# Designing a nanobody against an archaeal DUF424 protein

A phenylalanine ends the chain of our target, an archaeal DUF424 family protein, and offers its aromatic ring at a site made of strands, loops and a few helical residues. The binder is a nanobody of 124 residues. Every structure and every binding outcome described here is predicted by computation, not measured.

Target sequence: MSKQKEMYIKEHNLDSGLMVAVCDTELVGKCFVDGELKLEITEGFYKGEEVTEREVIASLKLATIANLVGKRAIKCAVDNNFIADANVIFVDGVPHAQMVKF

Starting nanobody: QVQLVESGGGLVQAGGSLTLSCVASGRTSSINIAGWFRQAPGKEREFVAAIYRNGGSTNYADSVKGRFTISRDDAKNTVYLQMNSLKPEETAVYYCAAIPPNPDPSGGNPFQYWGQGTQVTVSS

Computed backbone of the complex, before any changes:
Amino acid sequence: MSKQKEMYIKEHNLDSGLMVAVCDTELVGKCFVDGELKLEITEGFYKGEEVTEREVIASLKLATIANLVGKRAIKCAVDNNFIADANVIFVDGVPHAQMVKF
Amino acid sequence: QVQLVESGGGLVQAGGSLTLSCVASGRTSSINIAGWFRQAPGKEREFVAAIYRNGGSTNYADSVKGRFTISRDDAKNTVYLQMNSLKPEETAVYYCAAIPPNPDPSGGNPFQYWGQGTQVTVSS
């Protein structure tokens, strides 16, 4: 079953650095709304390679910015100190965070 | 859509202090990270500071660490930059900026909401 292993990762090379999008695989194509906040998990932004936690960590170490959505993606980022628990928000019960490094 | 409006710029002597304000309006709940950039005459725009909406974590450029403080007031939808011990080389237009929840990767920069800027002039 795809959800037991997998996150998607997609790397976007910007002039300002590396933008990394990570989501739990089952979330691709979904849209979550909480008040005025709308979180769209588009294929174009999130659906890259299916990856393990190890590969997510490697990519996040290089990232200038990351978008993270889903329980597995967020747990990976928090456990490895890329973001703090306090930085996590919930959109329709789905955990989300952004990370920046300058 | 989100609009960002800066204020608080002006003329200050070296060693002085200023507080910049950035008021956000529109779909402000869509802003997860806000920050400040600056652009001196003839130079590229450079990062100054950023603040997370949740948890209040902050990032600073090395050149301003210990002198500048970024903060926010949720009730006013306002982000502040307290600038202390200002130097003449910090004369620049200061821009408020924010990262949308779904940044467009084709844009070249994750900060995709921008204010019009406020001039800060530090005289020697």
């Amino acid at each position: 079953m795809s959800k037991q292993k997998e996150m998607y990762i997609k790397e976007h090379n910007l002039d300002s650095g590396l933008m990394v999008a990570v989501c739990d695989t089952e979330l691709v194509g979904k849209c979550f709304v909480d008040g005025e906040l709308k979180l769209e998990i588009t294929e174009g932004f999130y659906k890259g390679e299916e990856v393990t936690e190890r590969e997510v960590i490697a990519s996040l170490k290089l990232a200038t910015i990351a978008n993270l959505v889903g329980k597995r993606a967020i747990k990976c980022a928090v456990d490895n100190n890329f973001i703090a628990d306090a930085n996590v928000i919930f959109v329709d019960g789905v955990p989300h965070a952004q990370m920046v490094k300058f | 859509q989100v609009q960002l409006v800066e204020s608080g710029g002006g003329l200050v002597q070296a060693g002085g202090s200023l507080t910049l304000s950035c008021v956000a309006s529109g779909r402000t709940s869509s802003i997860n990270i806000a920050g400040w950039f600056r652009q001196a005459p003839g130079k590229e725009r450079e990062f100054v500071a950023a603040i997370y909406r949740n948890g209040g974590s902050t990032n600073y450029a090395d050149s301003v660490k210990g002198r500048f403080t970024i903060s926010r007031d949720d009730a006013k939808n306002t982000v502040y930059l307290q600038m202390n011990s200002l130097k003449p080389e910090e004369t620049a237009v200061y821009y408020c900026a924010a990262i949308p929840p779904n940044p467009d990767p084709s844009g070249g920069n994750p900060f995709q909401y921008w204010g019009q800027g406020t001039q800060v002039t530090v005289s020697s």

Numbering runs sequentially along each chain and follows no antibody scheme. Initially, the binder's Phe47 and Phe111 rest against that terminal residue, target Phe102. CDR1 meets target His96, Gln98 and Val100, CDR2 gathers around target Asn87, and the proline-rich CDR3 covers a surface including target Met19, Phe45 and Ile65.

Each candidate carries one or two replacements in the binder and is compared with the incumbent, the best design so far.

## Candidate 1: p.Gly107Asp

With p.Gly107Asp in CDR3, predicted affinity is essentially unchanged. The glycine has no stable contact with the target, and the aspartate only grazes target Leu14. The new charge finds no partner, which may explain the indifference. The starting design remains the incumbent.

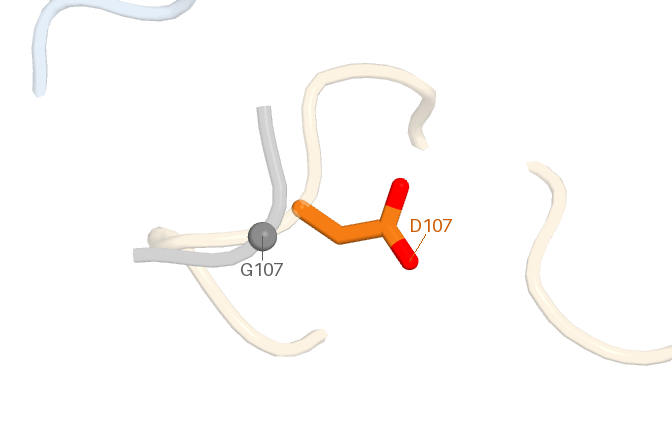
The p.Gly107Asp site, with the old residue in gray and the new in orange; target residues, blue in these close-ups, are too distant to appear here. The close-ups each come from a single predicted structure, whose polar contacts are dashed; the text goes by what most predictions agree on, which may be fewer bonds.

## Candidate 2: p.Ser29Asn and p.Ile33Asn

Combining p.Ser29Asn and p.Ile33Asn in CDR1 makes predicted affinity fall sharply. Position 29 stays at the fringe, near target Leu37. Binder Ile33 packs against target Gln98 and Val100, whereas asparagine keeps the valine contact and hydrogen-bonds to the glutamine. A polar amide may be a poor exchange for a hydrophobic side chain here, though neither replacement is tested alone. Both are dropped.

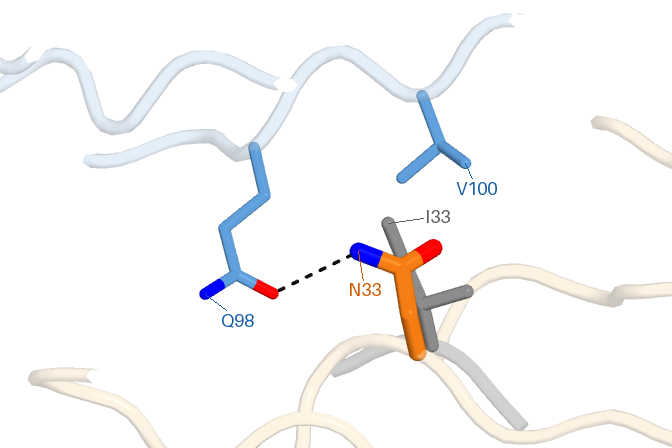
The p.Ile33Asn replacement beside target Gln98 and Val100.

## Candidate 3: p.Ser29Ala and p.Asn102Ile

The candidate carrying p.Ser29Ala and p.Asn102Ile is predicted to bind better. In CDR3, binder Asn102 gives up a hydrogen bond to the backbone of target Lys38, and isoleucine instead lies along target Leu37, Lys38 and Leu39. Ala29 makes no lasting contact, while nearby binder Arg27 gains a salt bridge to target Glu36.

Hydrophobic packing against the leucines is a plausible source of the gain, but the credit belongs to the pair. Both replacements enter the new incumbent.

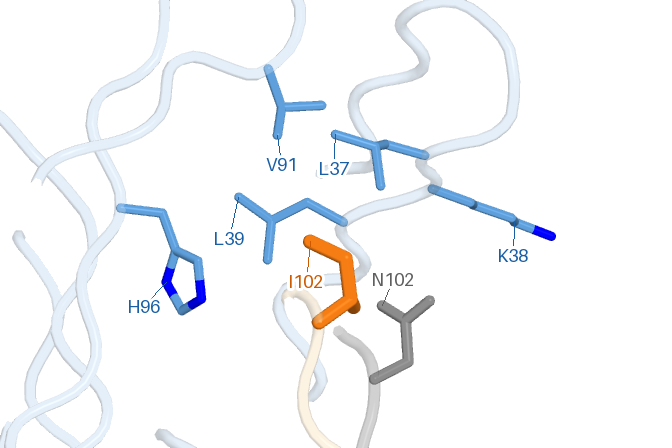
The p.Asn102Ile replacement near target Leu37, Lys38 and Leu39, with the old binder overlaid on the new pose.

## Candidate 4: p.Pro110Val

Predicted affinity falls with p.Pro110Val in CDR3. Valine touches target Met19 and Ile65 just as proline does, so the local contacts do not explain the result. Farther away, the salt bridge to target Glu36 disappears. Proline restricts the backbone and may help shape the loop; it stays.

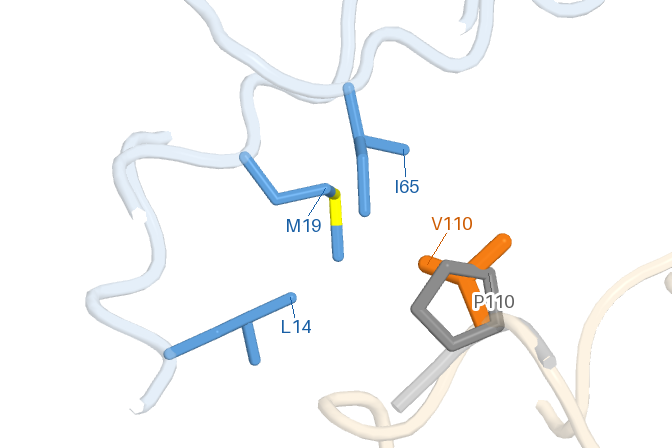
The p.Pro110Val replacement with target Leu14, Met19 and Ile65.

## Candidate 5: p.Ile33Leu and p.Ile99Thr

Together, p.Ile33Leu in CDR1 and p.Ile99Thr in CDR3 are predicted to bind much worse. Leucine preserves packing on target Val100, and threonine turns a marginal contact with target Gln98 into a hydrogen bond. However, the binder shifts and loses its salt bridge to target Glu36. Altered shape or added polarity could be responsible, and the incumbent keeps both isoleucines.

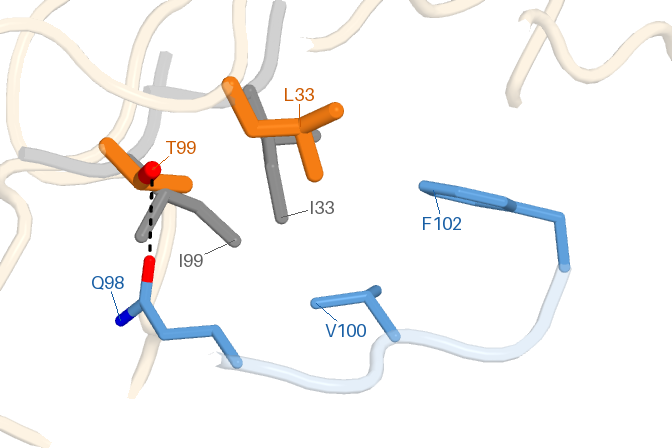
The p.Ile33Leu and p.Ile99Thr replacements near target Gln98, Val100 and Phe102.

## Candidate 6: p.Ile102His

Introducing p.Ile102His gives a binder that is predicted to bind worse. The pose changes, and histidine meets target Tyr46 instead of the stretch from Leu37 to Leu39. Its flat, polar ring seems less suited to that leucine-rich strand than an aliphatic side chain is. Binder Ile102 is retained.

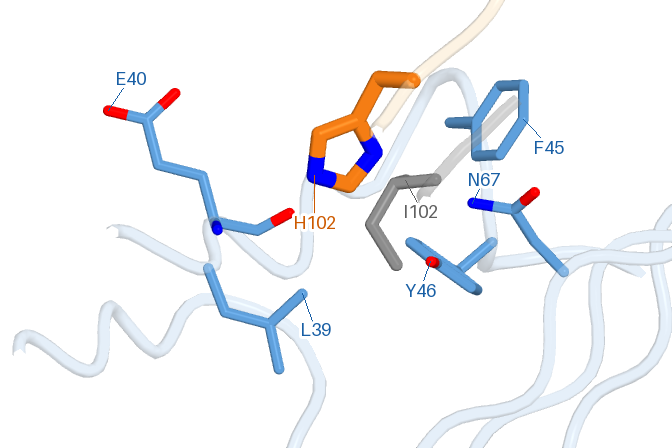
The p.Ile102His replacement near target Leu39, Phe45 and Tyr46, with the old binder superimposed on the new pose.

## Candidate 7: p.Pro100Tyr

The CDR3 replacement p.Pro100Tyr brings a steep fall in predicted affinity. Either residue hydrogen-bonds through its backbone to target Gln98, and the tyrosine ring gains no contact. Elsewhere, hydrogen bonds from binder Tyr52 and Asn54 to the target are lost. The proline's value probably lies in holding the loop's conformation, and it is kept.

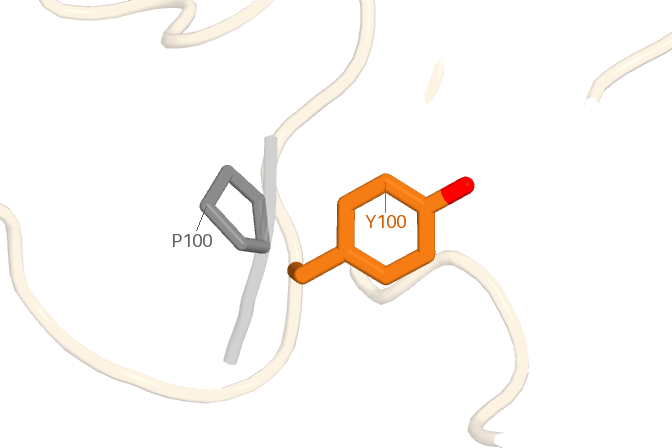
The p.Pro100Tyr site, with no target residue near enough to be drawn.

## Candidate 8: p.Tyr52Phe and p.Gly107Ser

With p.Tyr52Phe in CDR2 and p.Gly107Ser in CDR3, predicted affinity falls. Phenylalanine still packs on target Asn87 but lacks the hydroxyl that bonds to the backbone of target Gln98 and Val100. Serine merely brushes target Leu14, and the pose moves. The missing hydroxyl is a reasonable suspect, although this pairing cannot establish it. The incumbent stands.

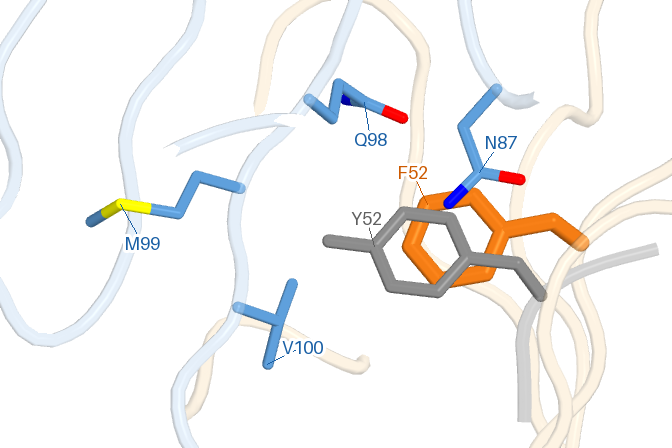
The p.Tyr52Phe replacement with target Asn87, Gln98, Met99 and Val100.

## Candidate 9: p.Pro101Leu

After p.Pro101Leu in CDR3, predicted affinity rises substantially. Proline packs on target Leu37 and makes a backbone hydrogen bond to target His96. In a shifted pose, leucine packs on target Ile89 and His96, while its backbone bonds to target Asn67, His96 and Gln98. Binder Arg53 also reaches target Ile89, although the Glu36 salt bridge is lost.

Unlike proline, leucine has a backbone NH and more freedom to turn. That freedom, together with a well-fitting hydrophobic side chain, probably seats the loop better. This candidate becomes the incumbent.

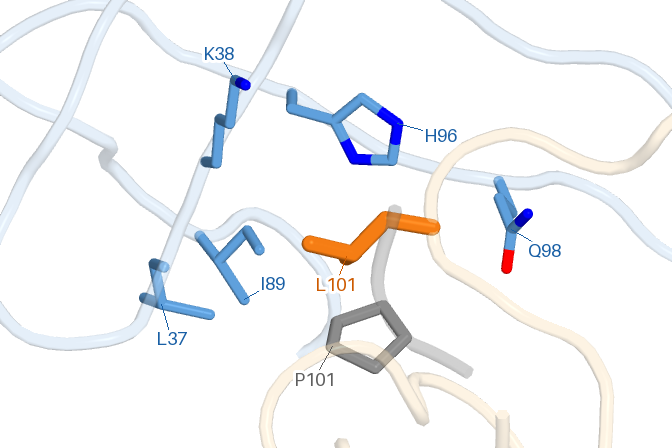
The p.Pro101Leu replacement among target Leu37, Ile89, His96 and Gln98.

## Candidate 10: p.Leu101Ala

The p.Leu101Ala variant is predicted to bind far worse. Alanine loses the packing on target Ile89 and His96, and its backbone bonds only to His96. Since alanine also has an NH, freeing the backbone appears insufficient: the leucine side chain may hold it in bonding position. Leu101 stays.

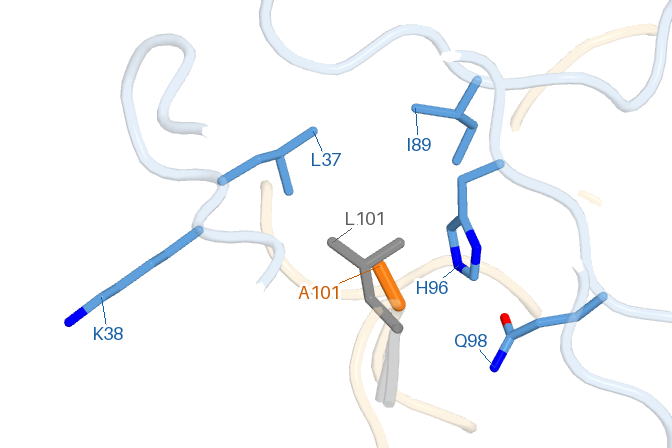
The p.Leu101Ala replacement facing target Ile89, His96 and Gln98.

## Candidate 11: p.Gly56Arg

In CDR2, p.Gly56Arg leaves predicted affinity about where it was. Glycine skims target Ala86 and Asn87, and arginine forms no persistent contact. The long charged side chain presumably sits in solvent, and it is not adopted.

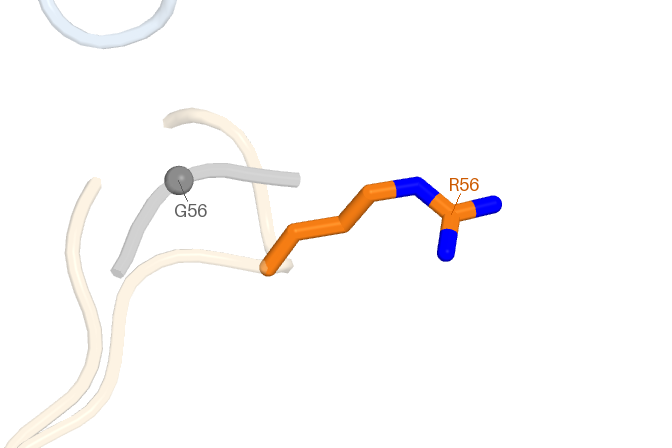
The p.Gly56Arg site, with the old binder overlaid on the new pose and no target residue within drawing distance.

## Candidate 12: p.Pro110Met

With p.Pro110Met, the nanobody is predicted to bind worse. Methionine adds target Met19 and Phe45 to proline's contact with Ile65, but the pose shifts and binder Ala29, Ala50 and Arg53 lose their packing. As with valine, a hydrophobic substitute seems unable to supply proline's backbone constraint. The incumbent is unchanged.

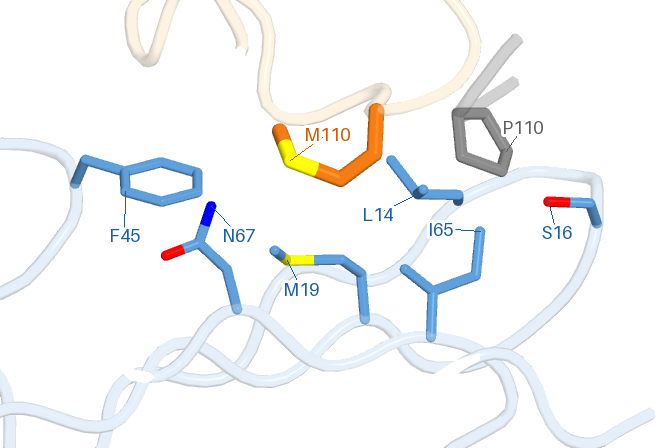
The p.Pro110Met replacement against target Met19, Phe45 and Ile65.

## Candidate 13: p.Pro103Leu

Predicted affinity falls when CDR3 receives p.Pro103Leu. Leucine keeps proline's contacts with target Met19 and Phe45 and extends to Ile65 and Asn67. Meanwhile, binder Leu101 loses its bond to target His96, and binder Ile102 leaves target Phe45. The extra reach apparently comes at the neighbours' expense, so Pro103 remains.

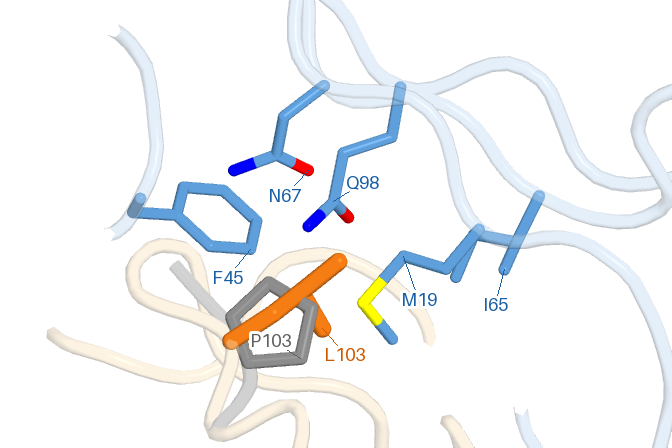
The p.Pro103Leu replacement with target Met19, Phe45, Ile65 and Asn67.

## Candidate 14: p.Ile102Met and p.Asn109Phe

The CDR3 pair p.Ile102Met and p.Asn109Phe is predicted to bind about as well as the incumbent. Methionine keeps contact with target Leu39 and exchanges Phe45 for Tyr46. Phenylalanine settles against target Ser16, which asparagine scarcely reaches. Another aliphatic residue may be acceptable at binder position 102, though opposing effects could cancel. Neither replacement is carried forward.

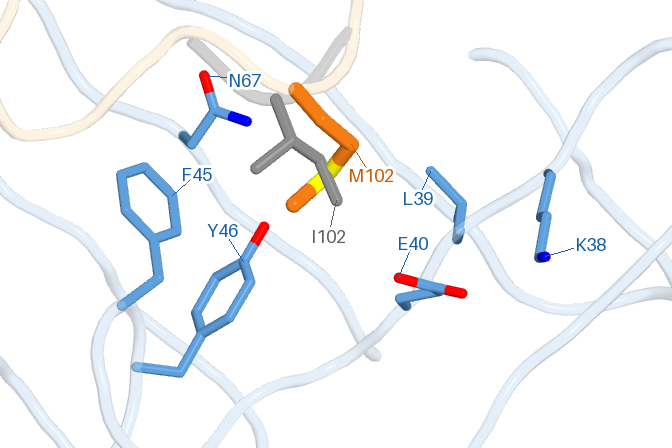
The p.Ile102Met replacement near target Leu39, Phe45 and Tyr46.

## Candidate 15: p.Leu101Arg

For p.Leu101Arg, predicted affinity falls a long way. Arginine still packs on target Ile89 and keeps the backbone bond to His96. However, the pose shifts, and both the packing on target His96 and the bonds to Asn67 and Gln98 vanish. A long, charged side chain appears unable to reproduce leucine's compact fit. Leucine is retained.

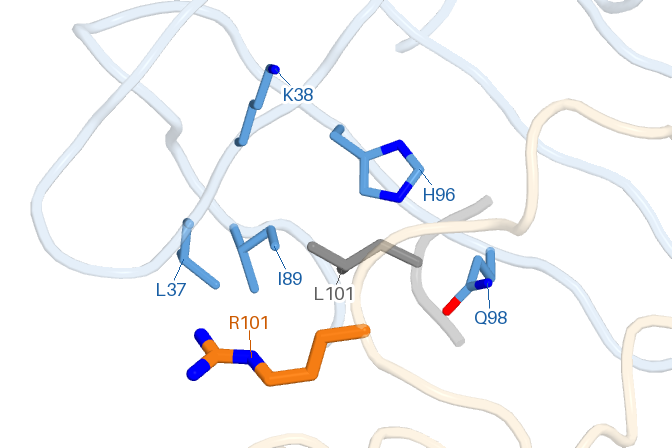
The p.Leu101Arg replacement beside target Ile89, His96 and Gln98.

## Candidate 16: p.Tyr52Ile and p.Phe111Leu

Pairing p.Tyr52Ile in CDR2 with p.Phe111Leu in CDR3 is predicted to make binding much worse. The binder repositions: residue 52 moves from target Asn87 to Val100, and residue 111 leaves target Phe102 for His12, Leu14 and Phe45. The aromatic rings may help fix the binder's orientation, but their separate contributions are unresolved. Both replacements are discarded.

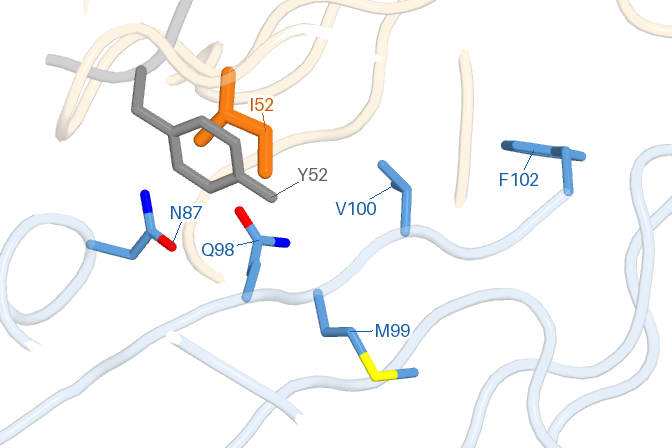
The p.Tyr52Ile replacement near target Asn87, Val100 and Phe102.

## The final design

Candidate 9 is the overall best, carrying p.Ser29Ala, p.Pro101Leu and p.Asn102Ile. It is predicted to bind far better than the starting nanobody, and its interface is modelled with confidence.

Final sequence: QVQLVESGGGLVQAGGSLTLSCVASGRTASINIAGWFRQAPGKEREFVAAIYRNGGSTNYADSVKGRFTISRDDAKNTVYLQMNSLKPEETAVYYCAAIPLIPDPSGGNPFQYWGQGTQVTVSS

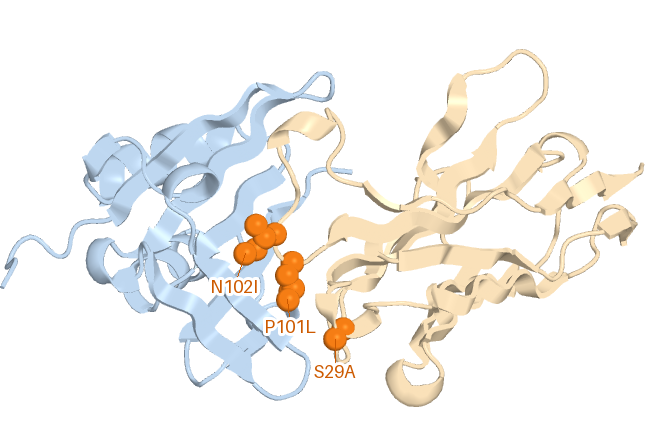
The final complex, with the target in pale blue, the binder in pale orange and side chains that differ from the start as orange spheres.

## What this target wants

The predictions most clearly favor leucine at binder position 101, packed against target Ile89 and His96 with its backbone bonded to target Asn67, His96 and Gln98. Proline, alanine and arginine all fare much worse there. At binder position 102, they favor an aliphatic residue such as isoleucine against target Leu39 and Phe45 over histidine.

Around this core, the predictions favor keeping binder Pro100, Pro103 and Pro110, even where a substitute touches more of the target. They also support keeping Ile33, Ile99, Tyr52 beside target Asn87, and Phe111 against the target's terminal Phe102, though that evidence comes only from paired replacements. Adding charge at peripheral binder positions 56 and 107 offers no predicted benefit. The thing to avoid is gaining a local contact at the cost of the loop shape and pose that support the others.